The target is the Activator of Hsp90 ATPase homologue 1/2-like C-terminal domain-containing protein from Verrucomicrobiae.

Target sequence: MNAVAPHEILSSRLLNHPREQVFEAFSDPARLTLWFGPAGFTSTFETFDFRPGGEWVFVFHGPNGVDHPNRSRFVEVVRPACIVYDHVVPPRFRMTMTLEEEAGGTRLTWRMAFEAASLCEALKGVCVPANEENFDRLEAQLSRS

Starting minibinder: MVTEKEIEAFRKVIKVYRKENGLDDDEENEKIVEEKVDEAIRLADNSSGGPLGLFYLLIEVLR

A model of the two together, with the target as the first chain:
Amino acid sequence: MNAVAPHEILSSRLLNHPREQVFEAFSDPARLTLWFGPAGFTSTFETFDFRPGGEWVFVFHGPNGVDHPNRSRFVEVVRPACIVYDHVVPPRFRMTMTLEEEAGGTRLTWRMAFEAASLCEALKGVCVPANEENFDRLEAQLSRS
Amino acid sequence: MVTEKEIEAFRKVIKVYRKENGLDDDEENEKIVEEKVDEAIRLADNSSGGPLGLFYLLIEVLR
């Protein structure tokens, strides 16, 4: 049972793909640029050091020319079961991604831990639908050969 | 186009963020919040990426 603390948002999706395949979708920029981020955006990565302590620095390029730089730092990378990173620009949070075998596929869980319960509550209206959109795009990408 | 619900979500996050960081004890706090909401609206009017796009706009106004 995955209890959710007041400062946490938990989102999950059952994906009809093995954990190794789901995990590799996060493992480098070439894969991430295919699905990660809003539809209609492109991305470039300045740094993607996929290991504990490694930096993850990138820019989303919006369709109208607006750039959205972002920065995180990996905390834990345990292939194929777990990825943890800290989102280090506001809003700051720790993301724990777990991949568990379920029903012949993968239960992907994103646990976002914020600095305060009040901030978490305010962000739910943005983050929950955003996580679902990311899962939709991931699922669609995994279904392509 | 940003909906009224999206505008209220931005306002709520900006207010809470400023409170949690000790930025809201300024007599001009309500004005500053509304200025940041207006900035978010301007940025969103040129690009909407659905809910996920809104998250990345939020990063811009909290910067």
């Amino acid at each position: 049972m995955n209890a959710v603390a007041p400062h946490e948002i938990l989102s999950s999706r059952l994906l009809n793909h093995p954990r190794e395949q789901v995990f590799e979708a996060f493992s480098d920029p070439a894969r991430l640029t295919l699905w990660f981020g809003p539809a209609g955006f492109t991305s470039t990565f300045e740094t993607f050091d996929f290991r504990p302590g490694g930096e993850w620095v990138f820019v989303f390029h919006g369709p109208n020319g607006v750039d959205h730089p972002n920065r995180s730092r990996f905390v834990e990378v345990v292939r194929p079961a777990c990825i943890v990173y800290d989102h280090v620009v506001p809003p700051r949070f720790r993301m724990t991604m777990t991949l568990e075998e379920e029903a012949g596929g993968t239960r992907l869980t994103w646990r976002m831990a914020f600095e305060a319960a009040s901030l978490c509550e305010a962000l739910k209206g943005v983050c929950v639908p955003a996580n679902e959109e990311n899962f939709d795009r991931l699922e669609a990408q995994l279904s392509r050969s | 186009m940003v909906t009224e619900k999206e505008i209220e979500a931005f306002r709520k996050v900006i207010k809470v963020y400023r409170k949690e960081n000790g930025l809201d004890d300024d007599e001009e706090n309500e004005k500053i919040v509304e200025e940041k909401v207006d900035e978010a609206i301007r940025l969103a009017d040129n690009s909407s990426g659905g809910p996920l796009g809104l998250f990345y706009l939020l990063i811009e106004v909290l910067r």

All structures and outcomes here are computed predictions, not measurements.

## Mutant 1: I59F

The starting design is the first reference. Its Ile59, in helix 3, rests against target His87. Binding computed for I59F is essentially unaltered, and the reference stands. The ring keeps His87 and reaches target Pro91, but binder Phe55 loses Pro91 and Phe93, so the gain may be only an exchange.

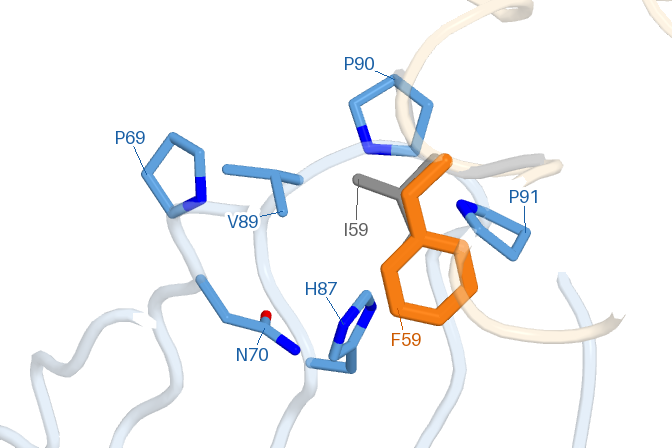
I59F near target His87 and Pro91, with the old side chain gray, the new one orange and target residues blue. In every panel, a dashed line is a polar contact in that particular model; the text follows the consensus of the predictions, so the two can differ.

## Mutant 2: A9S

Binder Ala9, in helix 1, has no steady contact with the target. A9S is predicted to be a wash and is not kept. The serine finds no lasting partner either.

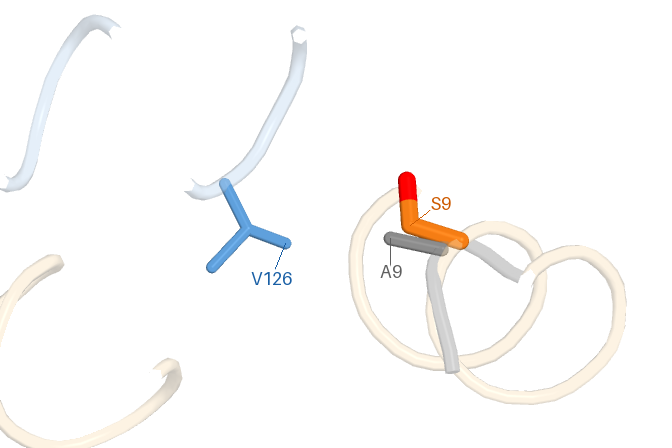
A9S near target Val126.

## Mutant 3: P51A+G53D+Y56F+E60S

All four positions lie in helix 3. On the target, Pro51 touches Pro129, Gly53 grazes Pro38, Tyr56 meets Pro38, Phe60 and His68, and Glu60 meets His68. With these swaps in place, the binder is predicted to bind far worse, and they are dropped. No reliable pose emerges, and no single swap can be blamed.

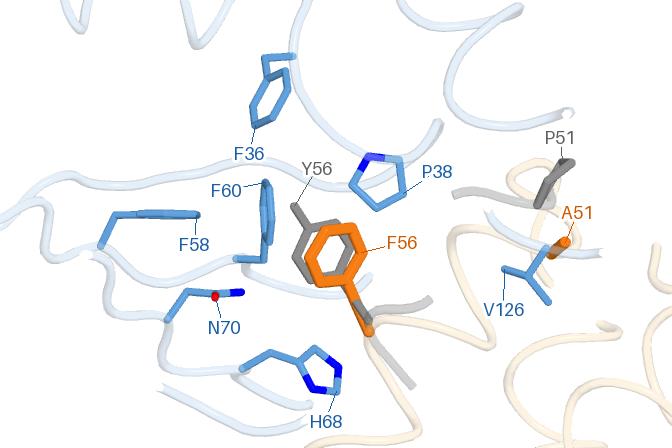
Y56F and P51A, with target Pro38, Phe60, His68 and Val126.

## Mutant 4: G49M

Gly49, in the loop before helix 3, brushes target Pro38, Ala39, Phe41 and Glu133. As modeled, G49M appears to leave binding unaffected, so glycine stays. Methionine lies against Phe41, which suggests room for a long side chain but little reward for this contact alone.

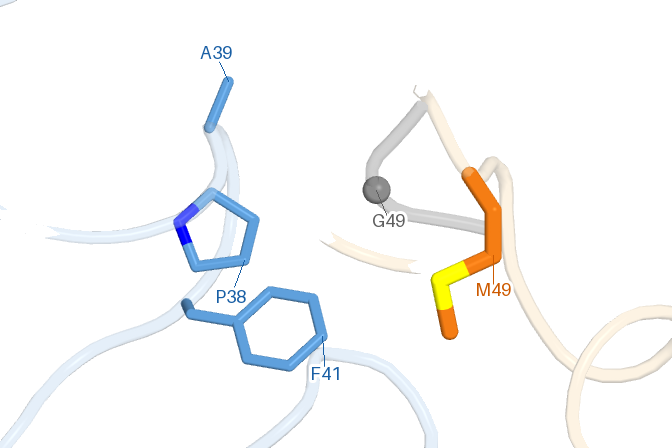
G49M beside target Pro38, Ala39 and Phe41.

## Mutant 5: L52Y

Leu52, early in helix 3, sits among target Gly37, Pro38, Ala130, Glu133 and Asn134, and its backbone hydrogen-bonds to Glu133. The L52Y variant is expected to bind much less tightly than the reference and is set aside. Tyrosine keeps the other neighbors but loses Glu133, hydrogen bond included. The ring is probably too large to let the backbone settle.

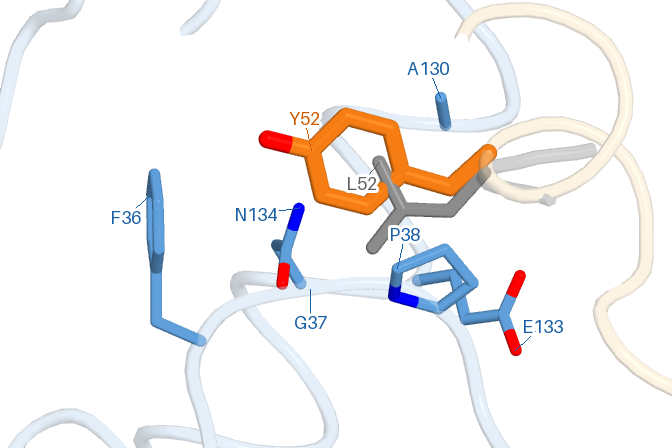
L52Y among target Gly37, Pro38, Ala130, Glu133 and Asn134.

## Mutant 6: K12A+V16L+S47D+R63V

In helix 1, Lys12 touches target Ala122, and Val16 touches target Ser118, Leu119 and Ala122. Ser47 in helix 2 meets target Asn64, while terminal Arg63 hydrogen-bonds to the backbone of target Pro69. Computed binding is far weaker, and none of the swaps is kept. Without a dependable pose, their effects cannot be separated.

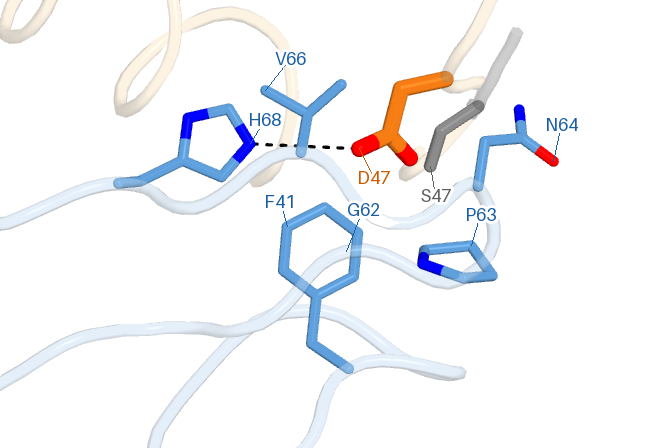
S47D near target Phe41, Pro63, Asn64 and His68.

## Mutant 7: V13A

Val13, in helix 1, lies against target Ala122 and Leu123. V13A is a predicted improvement and becomes the reference. Alanine keeps both partners. Binder Glu6, Ala9 and Tyr17 gain target Pro129, Gly125 and Leu119, respectively, while binder Lys12 and Val16 lose contacts. The smaller side chain likely lets helix 1 reseat along the target helix.

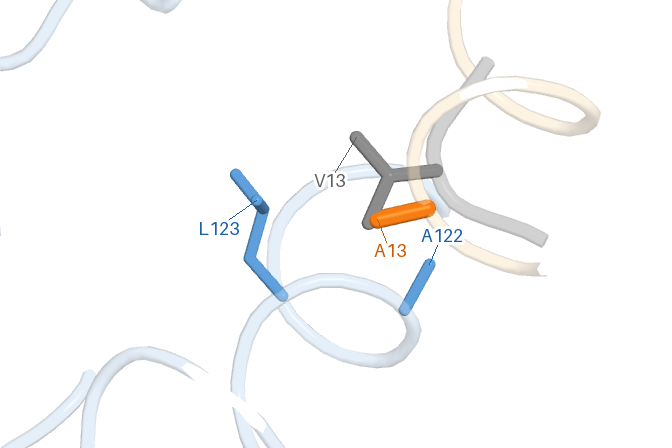
V13A against target Ala122 and Leu123.

## Mutant 8: S47Y

In the new reference, Ser47 only skims target Pro63. With S47Y, the binder is expected to bind far worse, so serine stays. Tyrosine presses on target Phe41 and Pro63, but binder Ala13 and Glu6 lose their contacts. Bulk here may lever helix 1 out of its new position.

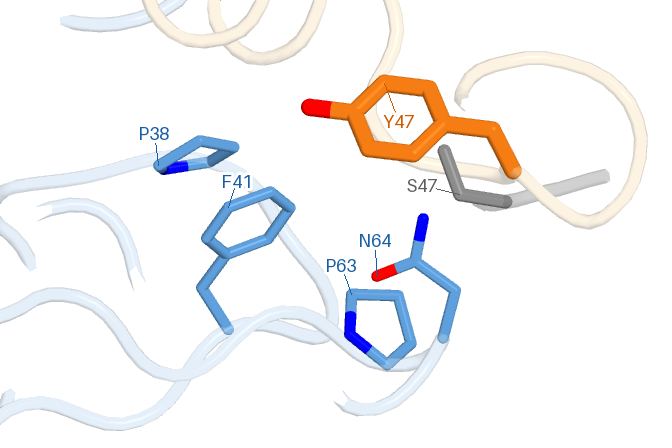
S47Y near target Phe41, Pro63 and Asn64.

## Mutant 9: L43Y

Leu43, in helix 2, makes glancing contact with target Asn64. Modeling suggests that L43Y impairs binding, and it is not adopted. The ring reaches target Phe41, and contact with target Pro91 passes from binder Leu58 to Ile59. These shifts do not clearly explain the loss.

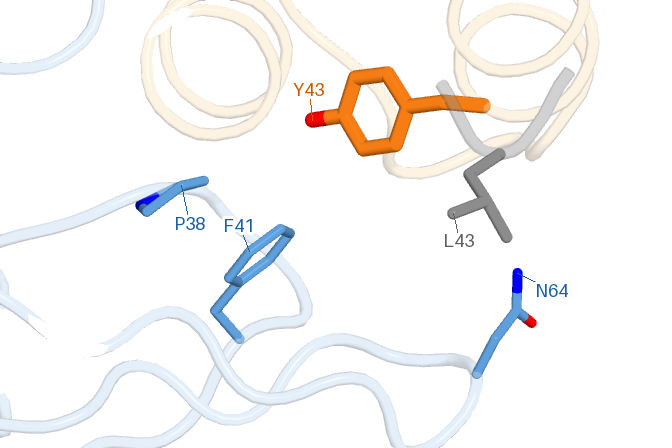
L43Y near target Pro38, Phe41 and Asn64.

## Mutant 10: G53A

Gly53, in helix 3, scarcely reaches target Pro38. The G53A variant is expected to bind more tightly than the reference, and it takes over, carrying V13A with it. The added methyl group nestles against target Pro38 and Phe41. It likely fills a small nonpolar gap, and alanine also favors a helix more than glycine does.

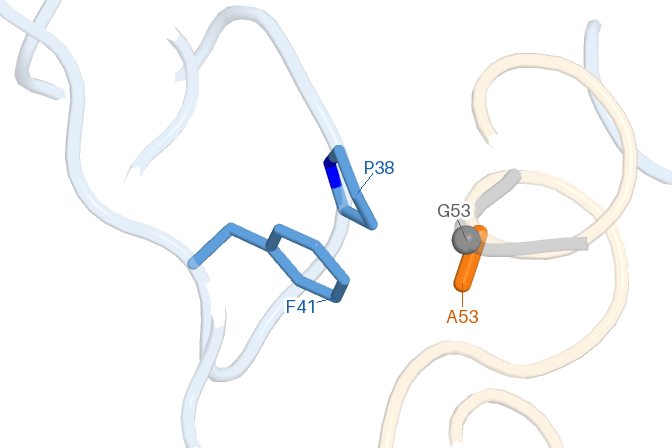
G53A against target Pro38 and Phe41.

## Mutant 11: S47Y

With Ala53 present, Ser47 lightly touches target Ala39. Computed binding for S47Y is far weaker on this background, and the reference holds. Tyrosine contacts target Phe41, Gly62, Pro63 and Asn64 and hydrogen-bonds to Asn64 and His68, but binder Leu43 loses Pro63 and Asn64. In both settings, the ring seems to gain its contacts by disturbing the fit elsewhere.

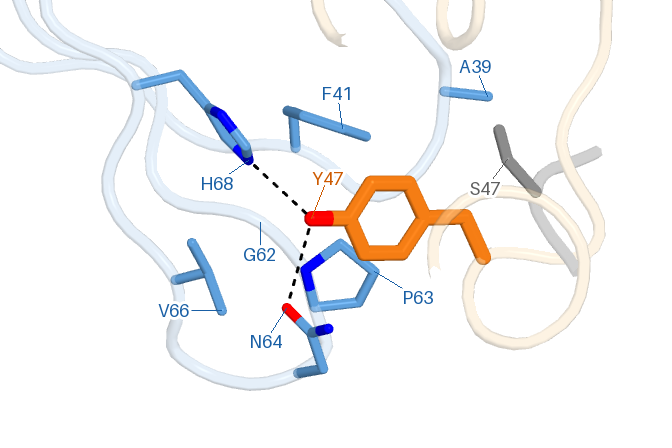
S47Y among target Phe41, Gly62, Pro63, Asn64 and His68.

## Mutant 12: P51L

Pro51, at the start of helix 3, rests on target Pro129 and Ala130. P51L is predicted to be a large impairment and is discarded. Leucine keeps both and adds target Val126, while binder Glu6 and Lys12 lose their contacts. Proline's compact, rigid ring suits the first turn of a helix and may help position this one.

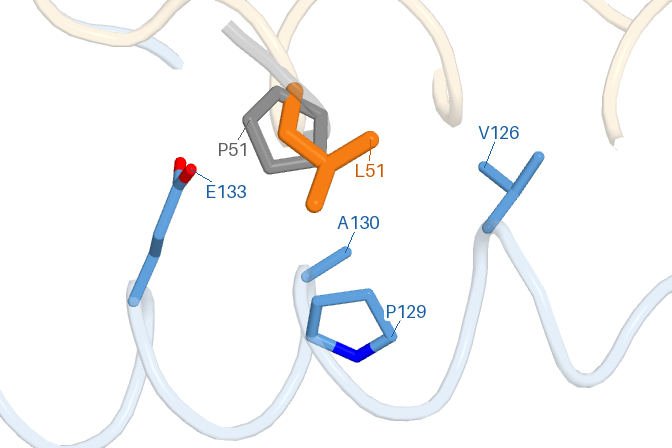
P51L beside target Val126, Pro129 and Ala130.

## Mutant 13: P51M+L54W+F55A+I59L

These swaps all fall in helix 3. On the target, Pro51 meets Pro129 and Ala130, Leu54 grazes Val126, Phe55 contacts Phe93, Met112 and Cys127, and Ile59 touches Asn70 and His87. The mutant is predicted to bind far worse and is dropped. No trustworthy pose is found. Losing the proline or the Phe55 ring could each be costly, but this mutant isolates neither.

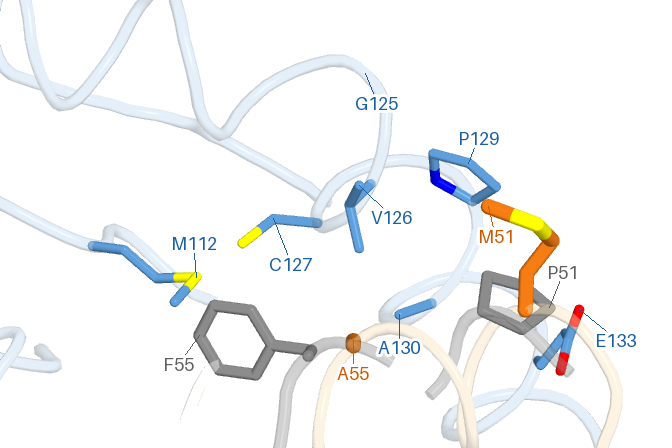
P51M and F55A, with target Met112, Cys127, Pro129 and Ala130.

## Mutant 14: L52A

Leu52 still touches target Gly37, Pro38, Ala130, Glu133 and Asn134. In the model, L52A appears to leave binding about the same, and leucine is retained. Alanine gives up Gly37 and Asn134 but keeps the backbone hydrogen bond to Glu133, while binder Phe55 gains target Phe114 and Leu123. Taken with L52Y, this suggests that the hydrogen bond matters more than filling the site.

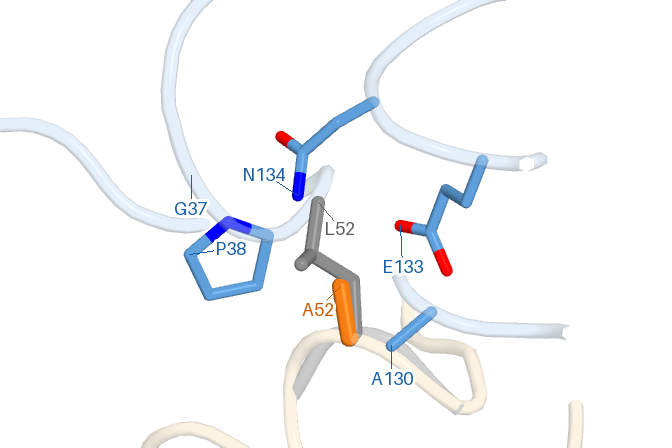
L52A among target Pro38, Ala130 and Glu133.

## Mutant 15: V16Y

Val16, in helix 1, now touches target Ser118 and Ala122. The V16Y variant is expected to bind less tightly than the reference and is not kept. Tyrosine contacts target Ala116 and Leu119 instead. Binder Tyr17 gains hydrogen bonds to target Glu115 and the Arg92 backbone, but binder Glu6, Ala9 and Ala13 lose contacts. The ring seems to shift helix 1 from its seat.

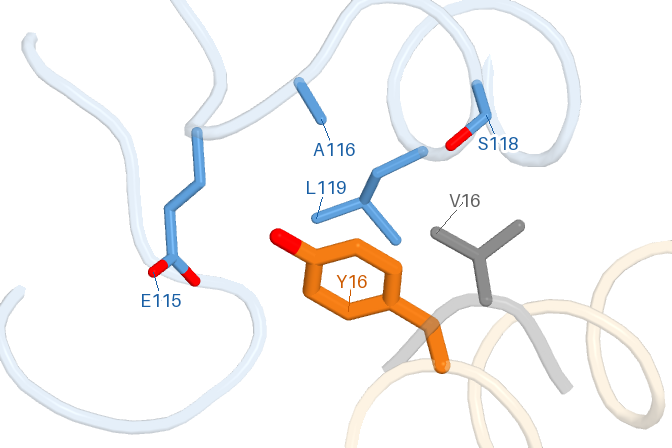
V16Y near target Ala116, Ser118 and Leu119, with the old binder laid onto the new pose.

## Mutant 16: A9S+L43R+G49L+R63Q

Ala9 touches target Gly125, and Leu43 meets target Phe41, Pro63 and Asn64. Gly49 skims target Ala39 and Glu133, and Arg63 skims target Pro69. Computed binding is tighter, and this mutant becomes the reference.

Ser9 hydrogen-bonds to the backbone of target Ala122, Gly125 and Val126, and Leu49 lies on Phe41. Arg43 only brushes target Val66, as Gln63 does target Val89 and Pro90. A9S made no difference earlier, so the reseating seen with V13A may have brought its hydroxyl within reach. Still, no single swap can take the credit.

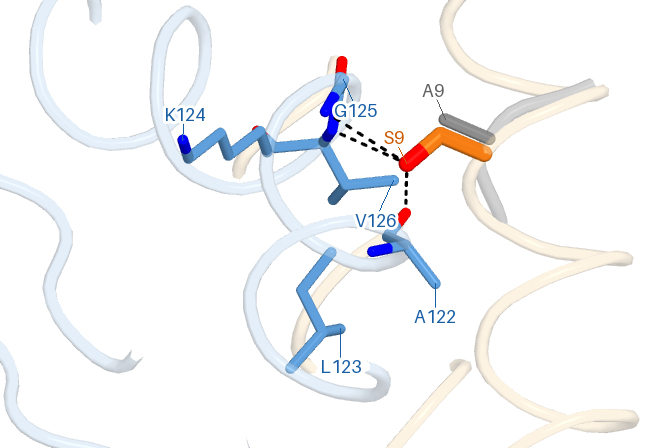
A9S beside target Ala122, Gly125 and Val126.

## Mutant 17: K12W

Lys12, in helix 1, leans on target Ala122. K12W is modeled as a severe impairment, so lysine stays. Tryptophan adds target Glu121, but binder Ser9 loses its hydrogen bonds to the target backbone. The broad ring may push helix 1 out of range for them.

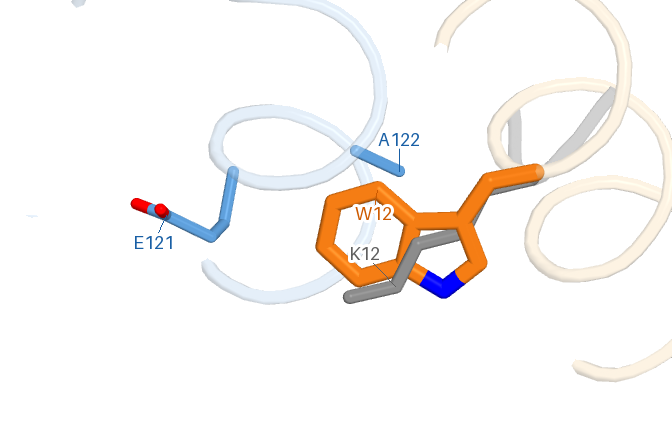
K12W beside target Glu121 and Ala122.

## Mutant 18: Y56M

Tyr56, in helix 3, sits against target Pro38 and Phe60. With Y56M in place, the binder is predicted to bind worse, and the reference is unchanged. Methionine keeps both partners, yet the distant hydrogen bonds of binder Ser9 disappear. A flat ring may brace the pose better than a flexible chain, though the local contacts do not show why.

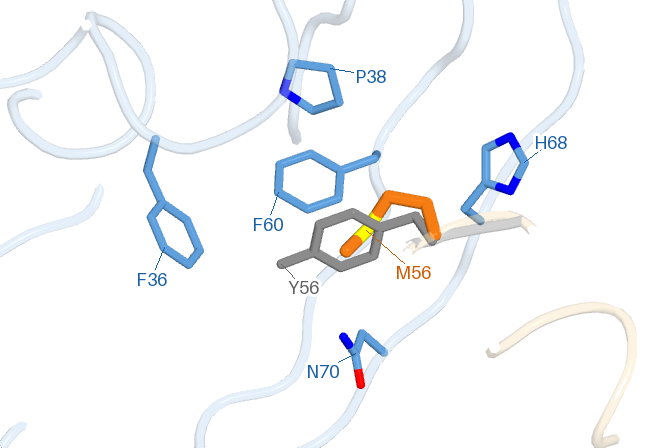
Y56M near target Pro38, Phe60 and His68.

## Mutant 19: L57I

Leu57, in helix 3, is at the fringe of the interface near target His68. As modeled, L57I appears to have no effect on binding, and it is not carried forward. Isoleucine makes the same faint contact, so branching probably matters little here.

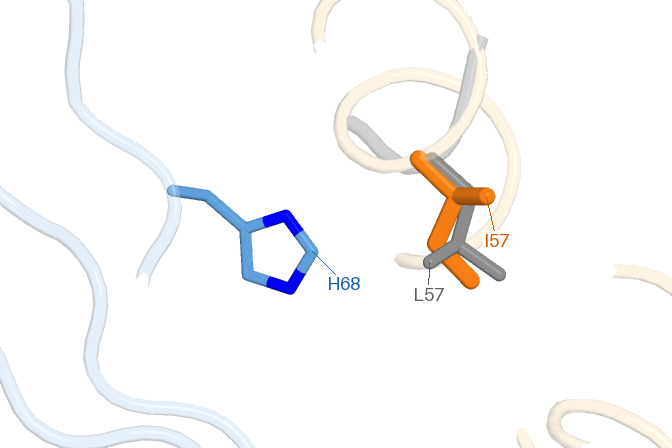
L57I near target His68.

## What the target asks of a binder

The best design is mutant 16, which carries A9S+V13A+L43R+G49L+G53A+R63Q. It has a confidently modeled interface and is predicted to bind far better than the start.

Final sequence: MVTEKEIESFRKAIKVYRKENGLDDDEENEKIVEEKVDEAIRRADNSSLGPLALFYLLIEVLQ

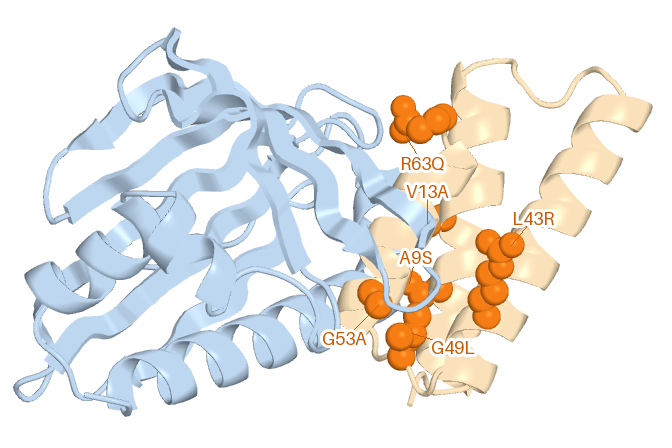
The final complex, with the target pale blue, the binder pale orange and side chains that differ from the start as orange spheres.

The predictions favor a largely nonpolar helix 3 at the center of the interface. It begins with proline at 51, against target Pro129 and Ala130. Leucine or alanine at 52 preserves the backbone hydrogen bond to target Glu133, and alanine at 53 fits against target Pro38 and Phe41. Tyrosine is preferred to methionine at 56, over target Pro38 and Phe60. Binder Phe55 contacts target Pro91, Phe93, Val126 and Cys127, although it is never swapped alone. Positions 57 and 59 tolerate the hydrophobic alternatives tried singly.

Along the target surface from Ser118 to Val126, the predictions favor modest side chains on helix 1: alanine at 13, valine at 16 and slender lysine at 12. Serine at 9 and leucine at 49 belong to the best combination, though their separate contributions are unknown.

The main thing to avoid is bulk at close approaches. Aromatic rings at binder positions 12, 16, 43, 47 and 52, and leucine at 51, all weaken predicted binding, often while adding local contacts. A new contact appears useful only if the rest of the binder stays well seated.